The target was a (+)-neomenthol dehydrogenase-like protein from Lythraceae.

Target sequence: MAEASTILTAQRYAVVTGANKGVGFEICRLLYMKGVTVILTSRDEKKGLEAVCRLKEELSQQGSASLAGVGEVLFHQLEVTDSASIGSLVEFIESQYGKLDILVNNAGISGIVMDGNAFRRAVERAGGWVSLLTIYPLL

Starting minibinder sequence: MTREEFLALLTPAQRAAFEKAAREVARNGGAVIQFDPETGSYLMIRFQEEDEDGRPYIEVDLVRKNDEGRLEIIATLEMDVEDVLQ

Backbone model:
Amino acid sequence: MAEASTILTAQRYAVVTGANKGVGFEICRLLYMKGVTVILTSRDEKKGLEAVCRLKEELSQQGSASLAGVGEVLFHQLEVTDSASIGSLVEFIESQYGKLDILVNNAGISGIVMDGNAFRRAVERAGGWVSLLTIYPLL
Amino acid sequence: MTREEFLALLTPAQRAAFEKAAREVARNGGAVIQFDPETGSYLMIRFQEEDEDGRPYIEVDLVRKNDEGRLEIIATLEMDVEDVLQ
């Protein structure tokens, strides 16, 4: 057996809600720079795709493109109040990675946040494990 | 940097929350990100597997906004999982 196979289980996957701008976007950047594969999510698909493009451009200008095999940034649409949307994301995570290591539940000032416990249970039913983050309101 | 030097950068409330979160990350894996509204800083606490030696560790980053409004890591601490759980 070649010695390389154990490293494959170390890849970490994160979901960041409300991540097309602001603190969520910056957290995506920092996690990616740490080698985490980051699913940038937002309600607005256009703004989310633009955010991913913007982040990739910033990383490319820093010469980070050679690190693409360590981590990744991609977009998935998420409406945190829509169970079908949440289910779609859980199905994507299960089919692509089989787990989720990090959930950044970026709770905006509005108080509209995903039900993190319901999301954790859905991922755990699919065989994943989730660590929950609450970002305090900026009131 | 040493654990003591890193902890000196935190408020007492951050230190207490950090120790609890670090034990949870060491036990369960994954990550915790904590925001302290008093200082405007974040702690990013992440479980890391070590491939060569099989010794897992916890990586902790102290993060805050710079003058340009972007988040930057201003300090990093690494702790062996077994030391955290002792």

All structures and effects on binding were computed predictions, not measurements.

## Design 1

Leucine was put in place of Arg46 and tryptophan in place of Phe47, in strand 2 of the starting binder, which could not be reliably placed on the target. The prediction for this pair: a better binder, which became the working design. Trp47 lay against target Leu31, Lys34, Val36 and Ile102, while Leu46 found no lasting partner. The larger ring may have anchored the strand on this mostly nonpolar patch, although neither replacement was tested alone.

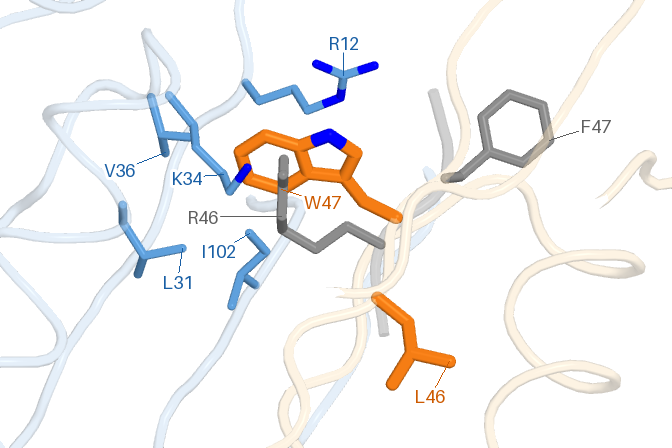
Leucine and tryptophan in place of Arg46 and Phe47 near target Leu31, Lys34, Val36 and Ile102, with old side chains gray, new ones orange and target residues blue. Each close-up shows one of several predicted models, with close polar atoms joined by dashes; only those that persist from model to model count as bonds in the text.

## Design 2

Glutamate went in place of loop residue Asp53 and valine in place of Ile58 in strand 3; neither original touched the target consistently. Introduced into the binder, they improved the predicted affinity and were kept. The new residues also lacked stable contacts, so any effect was probably indirect. Binder Tyr42 now reached target Val23, and binder Met44 met target Leu30 and Leu31.

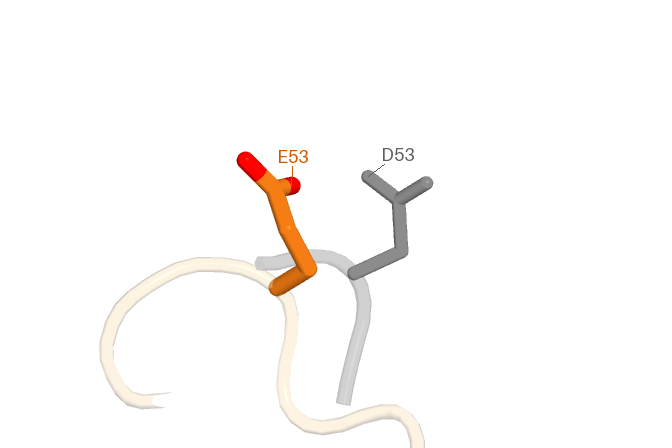
Glutamate in place of Asp53, with the old binder overlaid on the new pose and no target residue near enough to draw.

## Design 3

This design had isoleucine in place of Gln34, a strand 1 residue without lasting contacts, and histidine in place of Leu71 in strand 4. Leu71 had rested against target Glu26 and Leu30, with backbone hydrogen bonds to target Glu26 and Arg29. Following these replacements, the binder was predicted to bind more weakly. Ile34 reached target Leu138, and His71 kept the hydrogen bonds but left Leu30, perhaps because a polar ring suits that nonpolar side chain poorly.

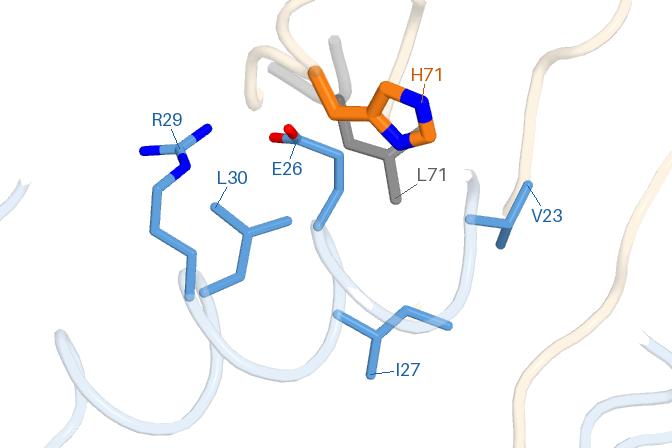
Histidine in place of Leu71, near target Val23, Glu26, Arg29 and Leu30.

## Design 4

Arginine went in place of Val25, which lacked stable contacts in helix 2, and alanine in place of both Val32, which touched target Leu133, and Leu71, which touched target Glu26, Arg29 and Leu30. The computed result: a far worse binder. The pose shifted, Arg25 and Ala32 had no regular partners, and Ala71 lost the bond to Arg29. Removing nonpolar bulk plausibly loosened the fit.

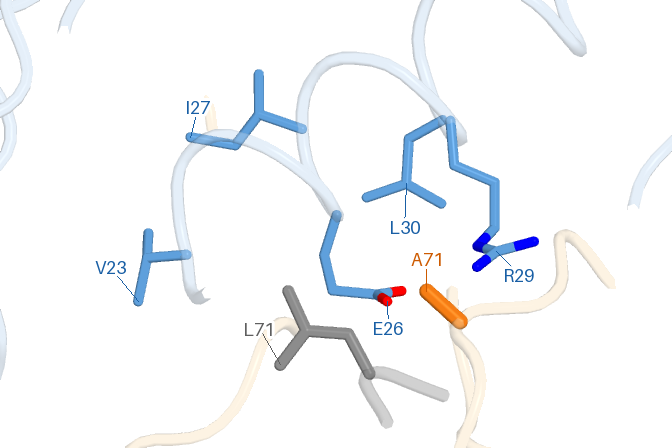
Alanine in place of Leu71, near target Glu26, Arg29 and Leu30.

## Design 5

Isoleucine alone was tried in place of Leu71, beside the target helix bearing Glu26, Arg29 and Leu30. It gave a severely compromised predicted affinity. Ile71 contacted target Val23, Glu26 and Leu30, but the backbone hydrogen bonds disappeared, the binder moved, and its Met44 left target Leu30 and Leu31. The two side chains are isomers, so branching next to the backbone was the likely problem.

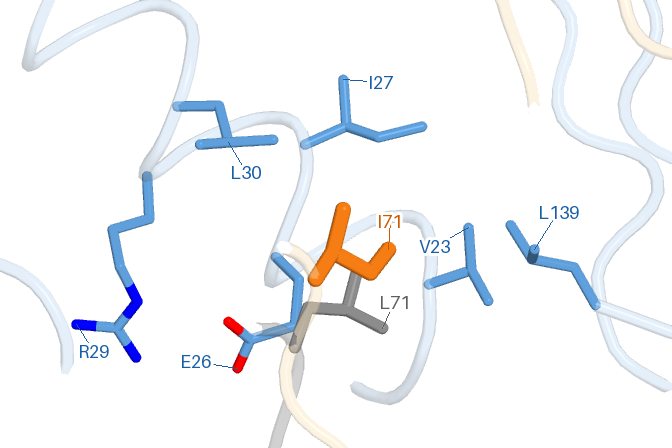
Isoleucine in place of Leu71, near target Val23, Glu26, Arg29 and Leu30.

## Design 6

Strand 1 received valine in place of Ile33 and tyrosine in place of Phe35, which had touched target Val104 and Leu138, respectively. Afterward, the modelled binder bound more weakly. Val33 still met Val104, whereas Tyr35 turned to target Tyr136. Either the shorter side chain or the added hydroxyl could have disturbed the packing.

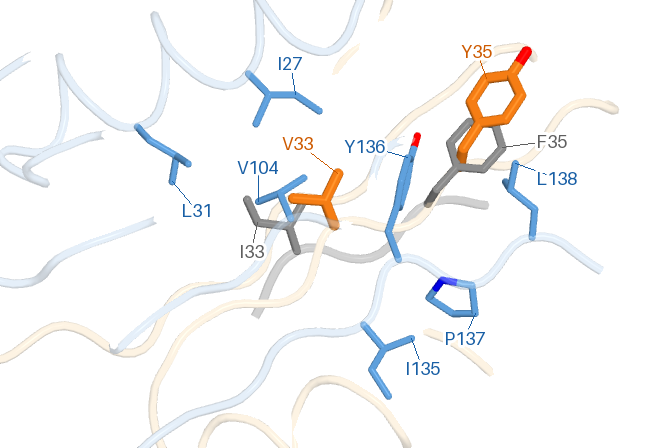
Valine and tyrosine in place of Ile33 and Phe35, near target Val104, Tyr136 and Leu138.

## Design 7

Methionine went in place of Ile33 and, in strand 3, tyrosine in place of Glu59 and arginine in place of Val63. Ile33 and Val63 had contacted target Val104 and Leu30, and Glu59 had formed a salt bridge with target Lys34. The prediction: a much worse binder. No reliable pose remained to explain this, though losing a charge pair and putting a charge beside leucine could both be costly.

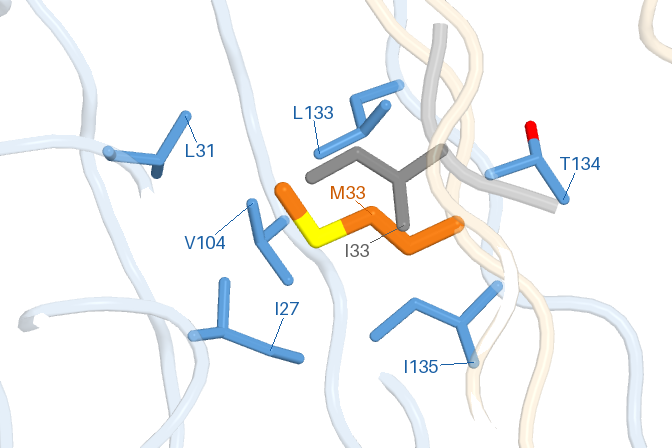
Methionine in place of Ile33, near target Ile27, Leu31 and Val104.

## Design 8

Threonine was put in place of Phe35, whose ring lay against target Leu138. Introduced alone, it greatly reduced the computed affinity. Thr35 contacted target Ile135 in a shifted pose, and binder Met44 lost target Leu30 and Leu31. A small polar residue probably could not supply the packing that the ring provided in this working design.

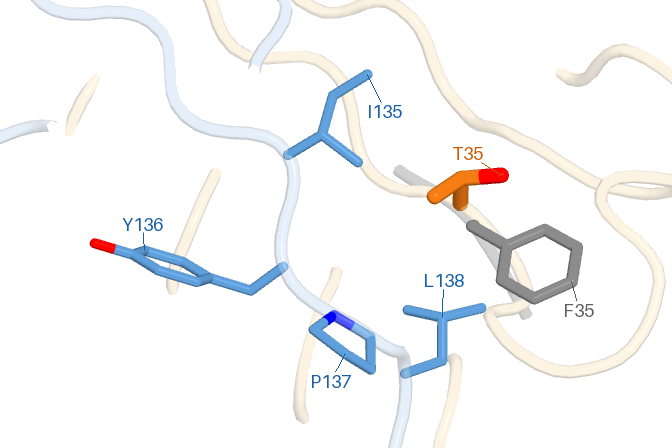
Threonine in place of Phe35, near target Ile135 and Leu138.

## Design 9

The replacements were threonine in place of Ile33, arginine in place of Leu71 and leucine in place of Ile73. Ile33 had touched target Val104, and both strand 4 residues had touched target Leu30. Following these changes, the binder was expected to bind far more weakly. It could no longer be placed with confidence, possibly because nonpolar contact sites had become polar.

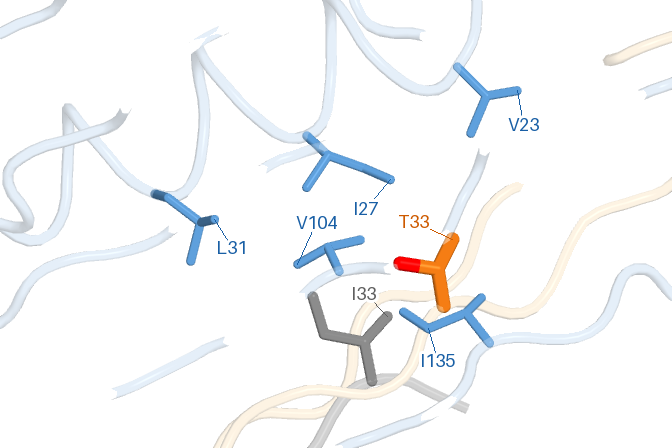
Threonine in place of Ile33, near target Ile27, Leu31 and Val104.

## Design 10

Tyrosine went in place of Phe35, isoleucine in place of Leu46 and phenylalanine in place of Leu71, whose target partners included Leu138, Lys34 and Leu30, respectively. The modelled outcome: a worse binder. Ile46 kept Lys34, but Tyr35 only grazed Leu138 and Phe71 lost the hydrogen bond to target Arg29. Binder Arg70 and Ile73 also lost contacts, suggesting that the ring at 71 displaced its neighbors.

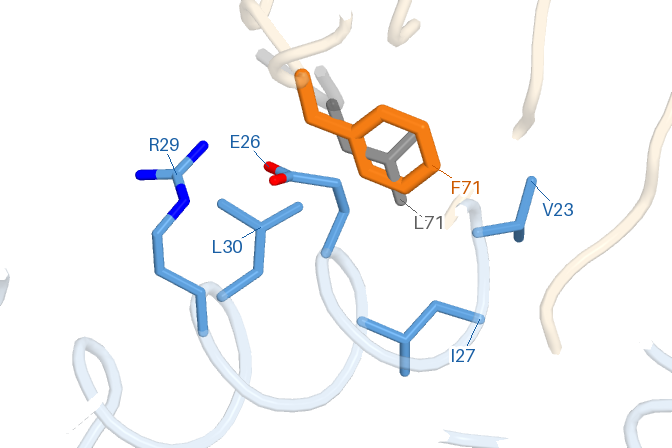
Phenylalanine in place of Leu71, near target Val23, Glu26, Arg29 and Leu30.

## Design 11

Leucine was tried in place of Phe35, which rested on target Leu138, with glutamine in place of loop residue Glu49, which brushed target Ala10. Together they gave a sharply lower predicted affinity. Leu35 and Gln49 only skimmed target Leu138 and Arg12, and the binder shifted, its Tyr42 leaving target Val23. Reduced packing at position 35 may have contributed, but the replacements were not separated.

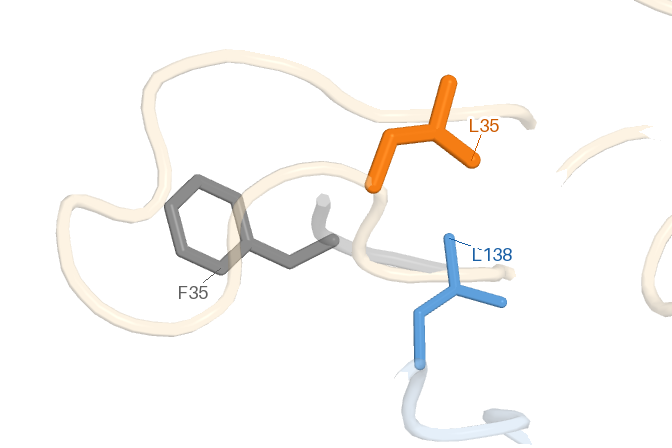
Leucine in place of Phe35 near target Leu138, with the old binder overlaid on the new pose.

## Design 12

Valine in place of Ile33, against target Val104, was now tested alone. Following this replacement, predicted binding was weaker. Val33 retained Val104, but binder Ile73 lost target Leu30. Isoleucine's extra carbon probably filled the site better, and its loss may have been enough to explain design 6.

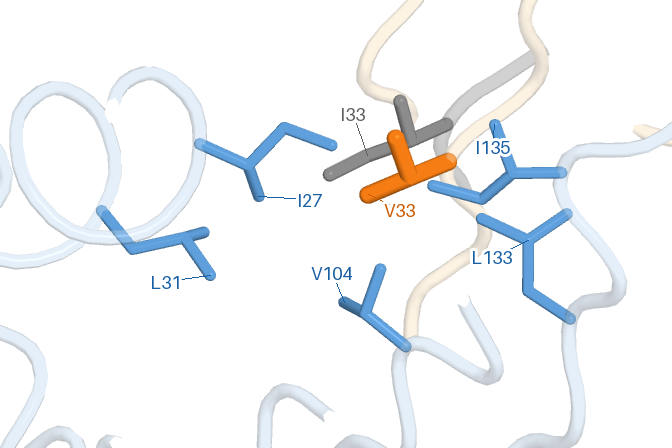
Valine in place of Ile33, near target Ile27, Leu31 and Val104.

## Design 13

Proline went in place of Glu49, which lightly touched target Ala10 from the loop after strand 2. The computed outcome: a better binder, adopted as the working design. Pro49 and binder Trp47 settled against target Arg12, and binder Leu46 gained target Val36. Proline restricts the backbone and may have held the strand end in a favorable shape.

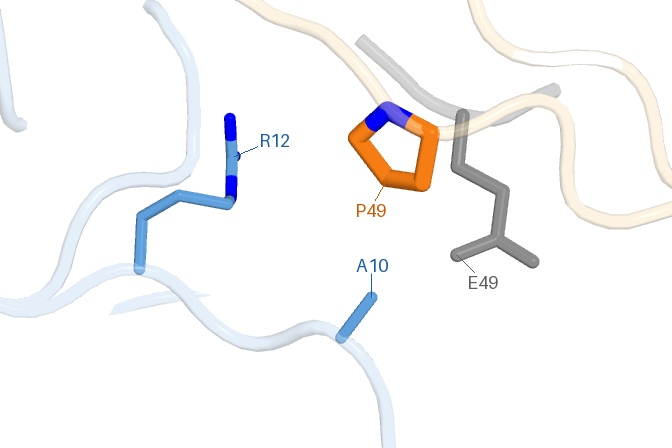
Proline in place of Glu49, near target Ala10 and Arg12.

## Design 14

This design had leucine in place of Phe35, threonine in place of Asp61 (strand 3) and lysine in place of Arg70 (strand 4). By now Phe35 only grazed target Pro137 and Leu139. Asp61 had a salt bridge to target Lys34, while Arg70 paired with target Glu26 and Glu58 but lay near the like-charged target Arg29. Introduced together, the replacements improved the predicted affinity and were carried forward.

Leu35 had no lasting contact, Thr61 hydrogen-bonded and packed with Lys34, and Lys70 rested on Glu26. Binder Glu24 gained hydrogen bonds to target Thr134 and Tyr136. These gains and reduced repulsion may have outweighed the lost salt bridges. Leu35 was perhaps tolerated here because, unlike in design 11, the ring had already disengaged.

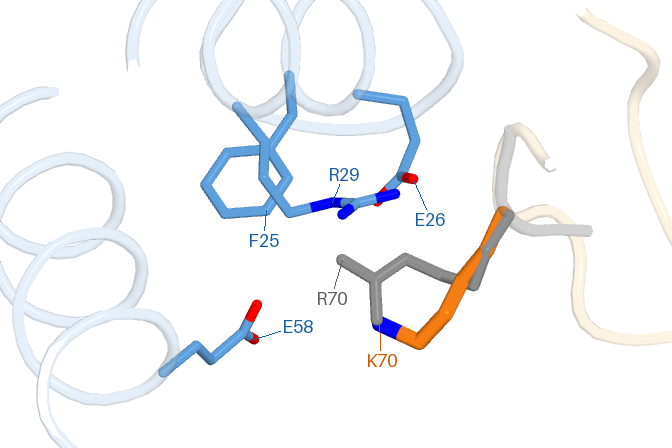
Lysine in place of Arg70, near target Glu26, Arg29 and Glu58.

## Design 15

Aspartate went in place of Gln48, which hydrogen-bonded from strand 2 to target Arg12 and the backbone of target Lys34, and tryptophan in place of Val63, which brushed target Leu30. The binder was then predicted to bind much more weakly. Asp48 formed a salt bridge with Arg12 and Trp63 covered target Leu30 and Met33, but the pose moved. Aspartate's inability to donate the bond to Lys34, or tryptophan's bulk, could have been responsible.

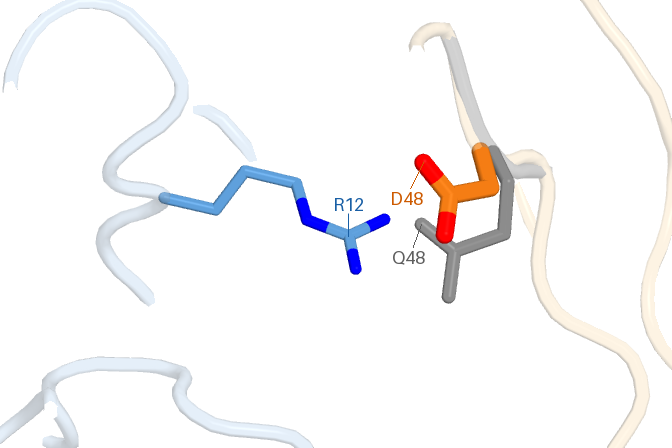
Aspartate in place of Gln48 near target Arg12, with the old binder overlaid on the new pose.

## Design 16

Phenylalanine went in place of Tyr42, aspartate in place of Glu59 and isoleucine in place of Leu71. Tyr42, in strand 2, had touched target Val23 and Leu138; the others had engaged target Lys34 and the Glu26 helix. The prediction: a far worse binder. Phe42 traded Leu138 for target Ile27 and Leu30, and Asp59 kept the salt bridge. Ile71 again lacked the backbone hydrogen bonds, making it a likely contributor given design 5.

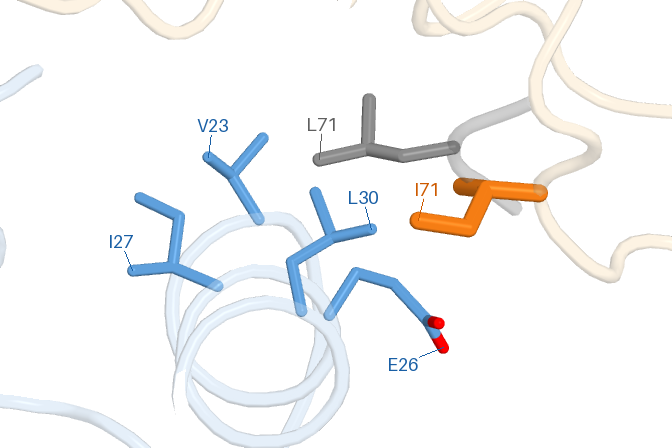
Isoleucine in place of Leu71, near target Val23, Glu26 and Leu30.

## Design 17

Tryptophan was put in place of Glu24, the helix 2 residue hydrogen-bonded to target Thr134 and Tyr136. Its introduction left the modelled affinity badly compromised. Trp24 merely skimmed target Ser131 and Leu132, the pose shifted, and binder Ala31 and Ile33 lost Tyr136. The carboxylate had probably helped hold this target loop against strand 1.

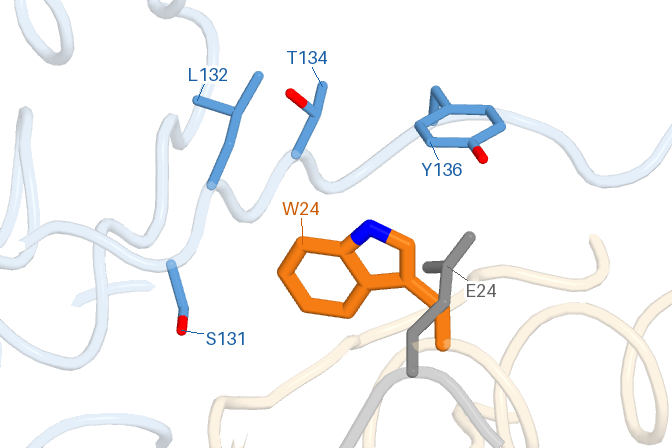
Tryptophan in place of Glu24, near target Ser131, Leu132, Thr134 and Tyr136.

## What the predictions favored

Design 14 was the best overall, with a confidently modelled interface and far better predicted binding than the start. It carried Leu35, Leu46, Trp47, Pro49, Glu53, Val58, Thr61 and Lys70.

Final sequence: MTREEFLALLTPAQRAAFEKAAREVARNGGAVIQLDPETGSYLMILWQPEDEEGRPYVEVTLVRKNDEGKLEIIATLEMDVEDVLQ

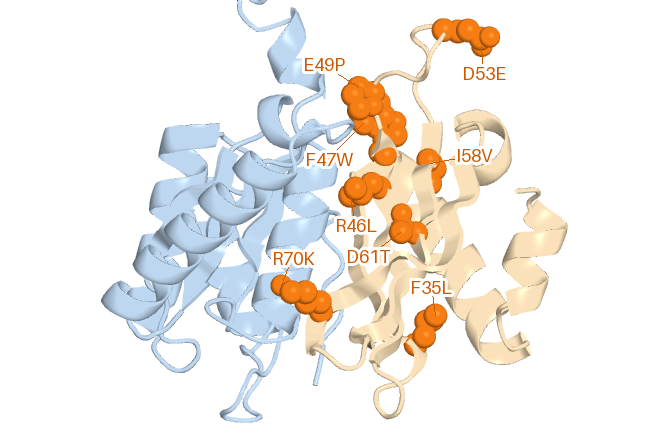
The final complex, with the target pale blue, the binder pale orange and side chains that differ from the start as orange spheres.

The predictions favored a largely nonpolar sheet face, with binder Val32, Tyr42, Met44 and Leu46 covering target Val23, Ile27, Leu30 and Leu31. Leucine was preferred at binder position 71, combining packing with backbone hydrogen bonds to that helix, and isoleucine at 33, finally against target Tyr136. Binder Trp47 and a rigid Pro49 suited the region of target Ala10 and Arg12.

Around this core, they favored matched polar groups: binder Glu24 for target Thr134 and Tyr136, binder Gln48 for target Arg12 and the Lys34 backbone, and binder Glu59 and Thr61 for that lysine. The clearest things to avoid, each tested alone, were isoleucine at 71, valine at 33, tryptophan at 24, and threonine at 35 while that position still engaged the target. New contacts gained through a shifted pose did not make up for those lost.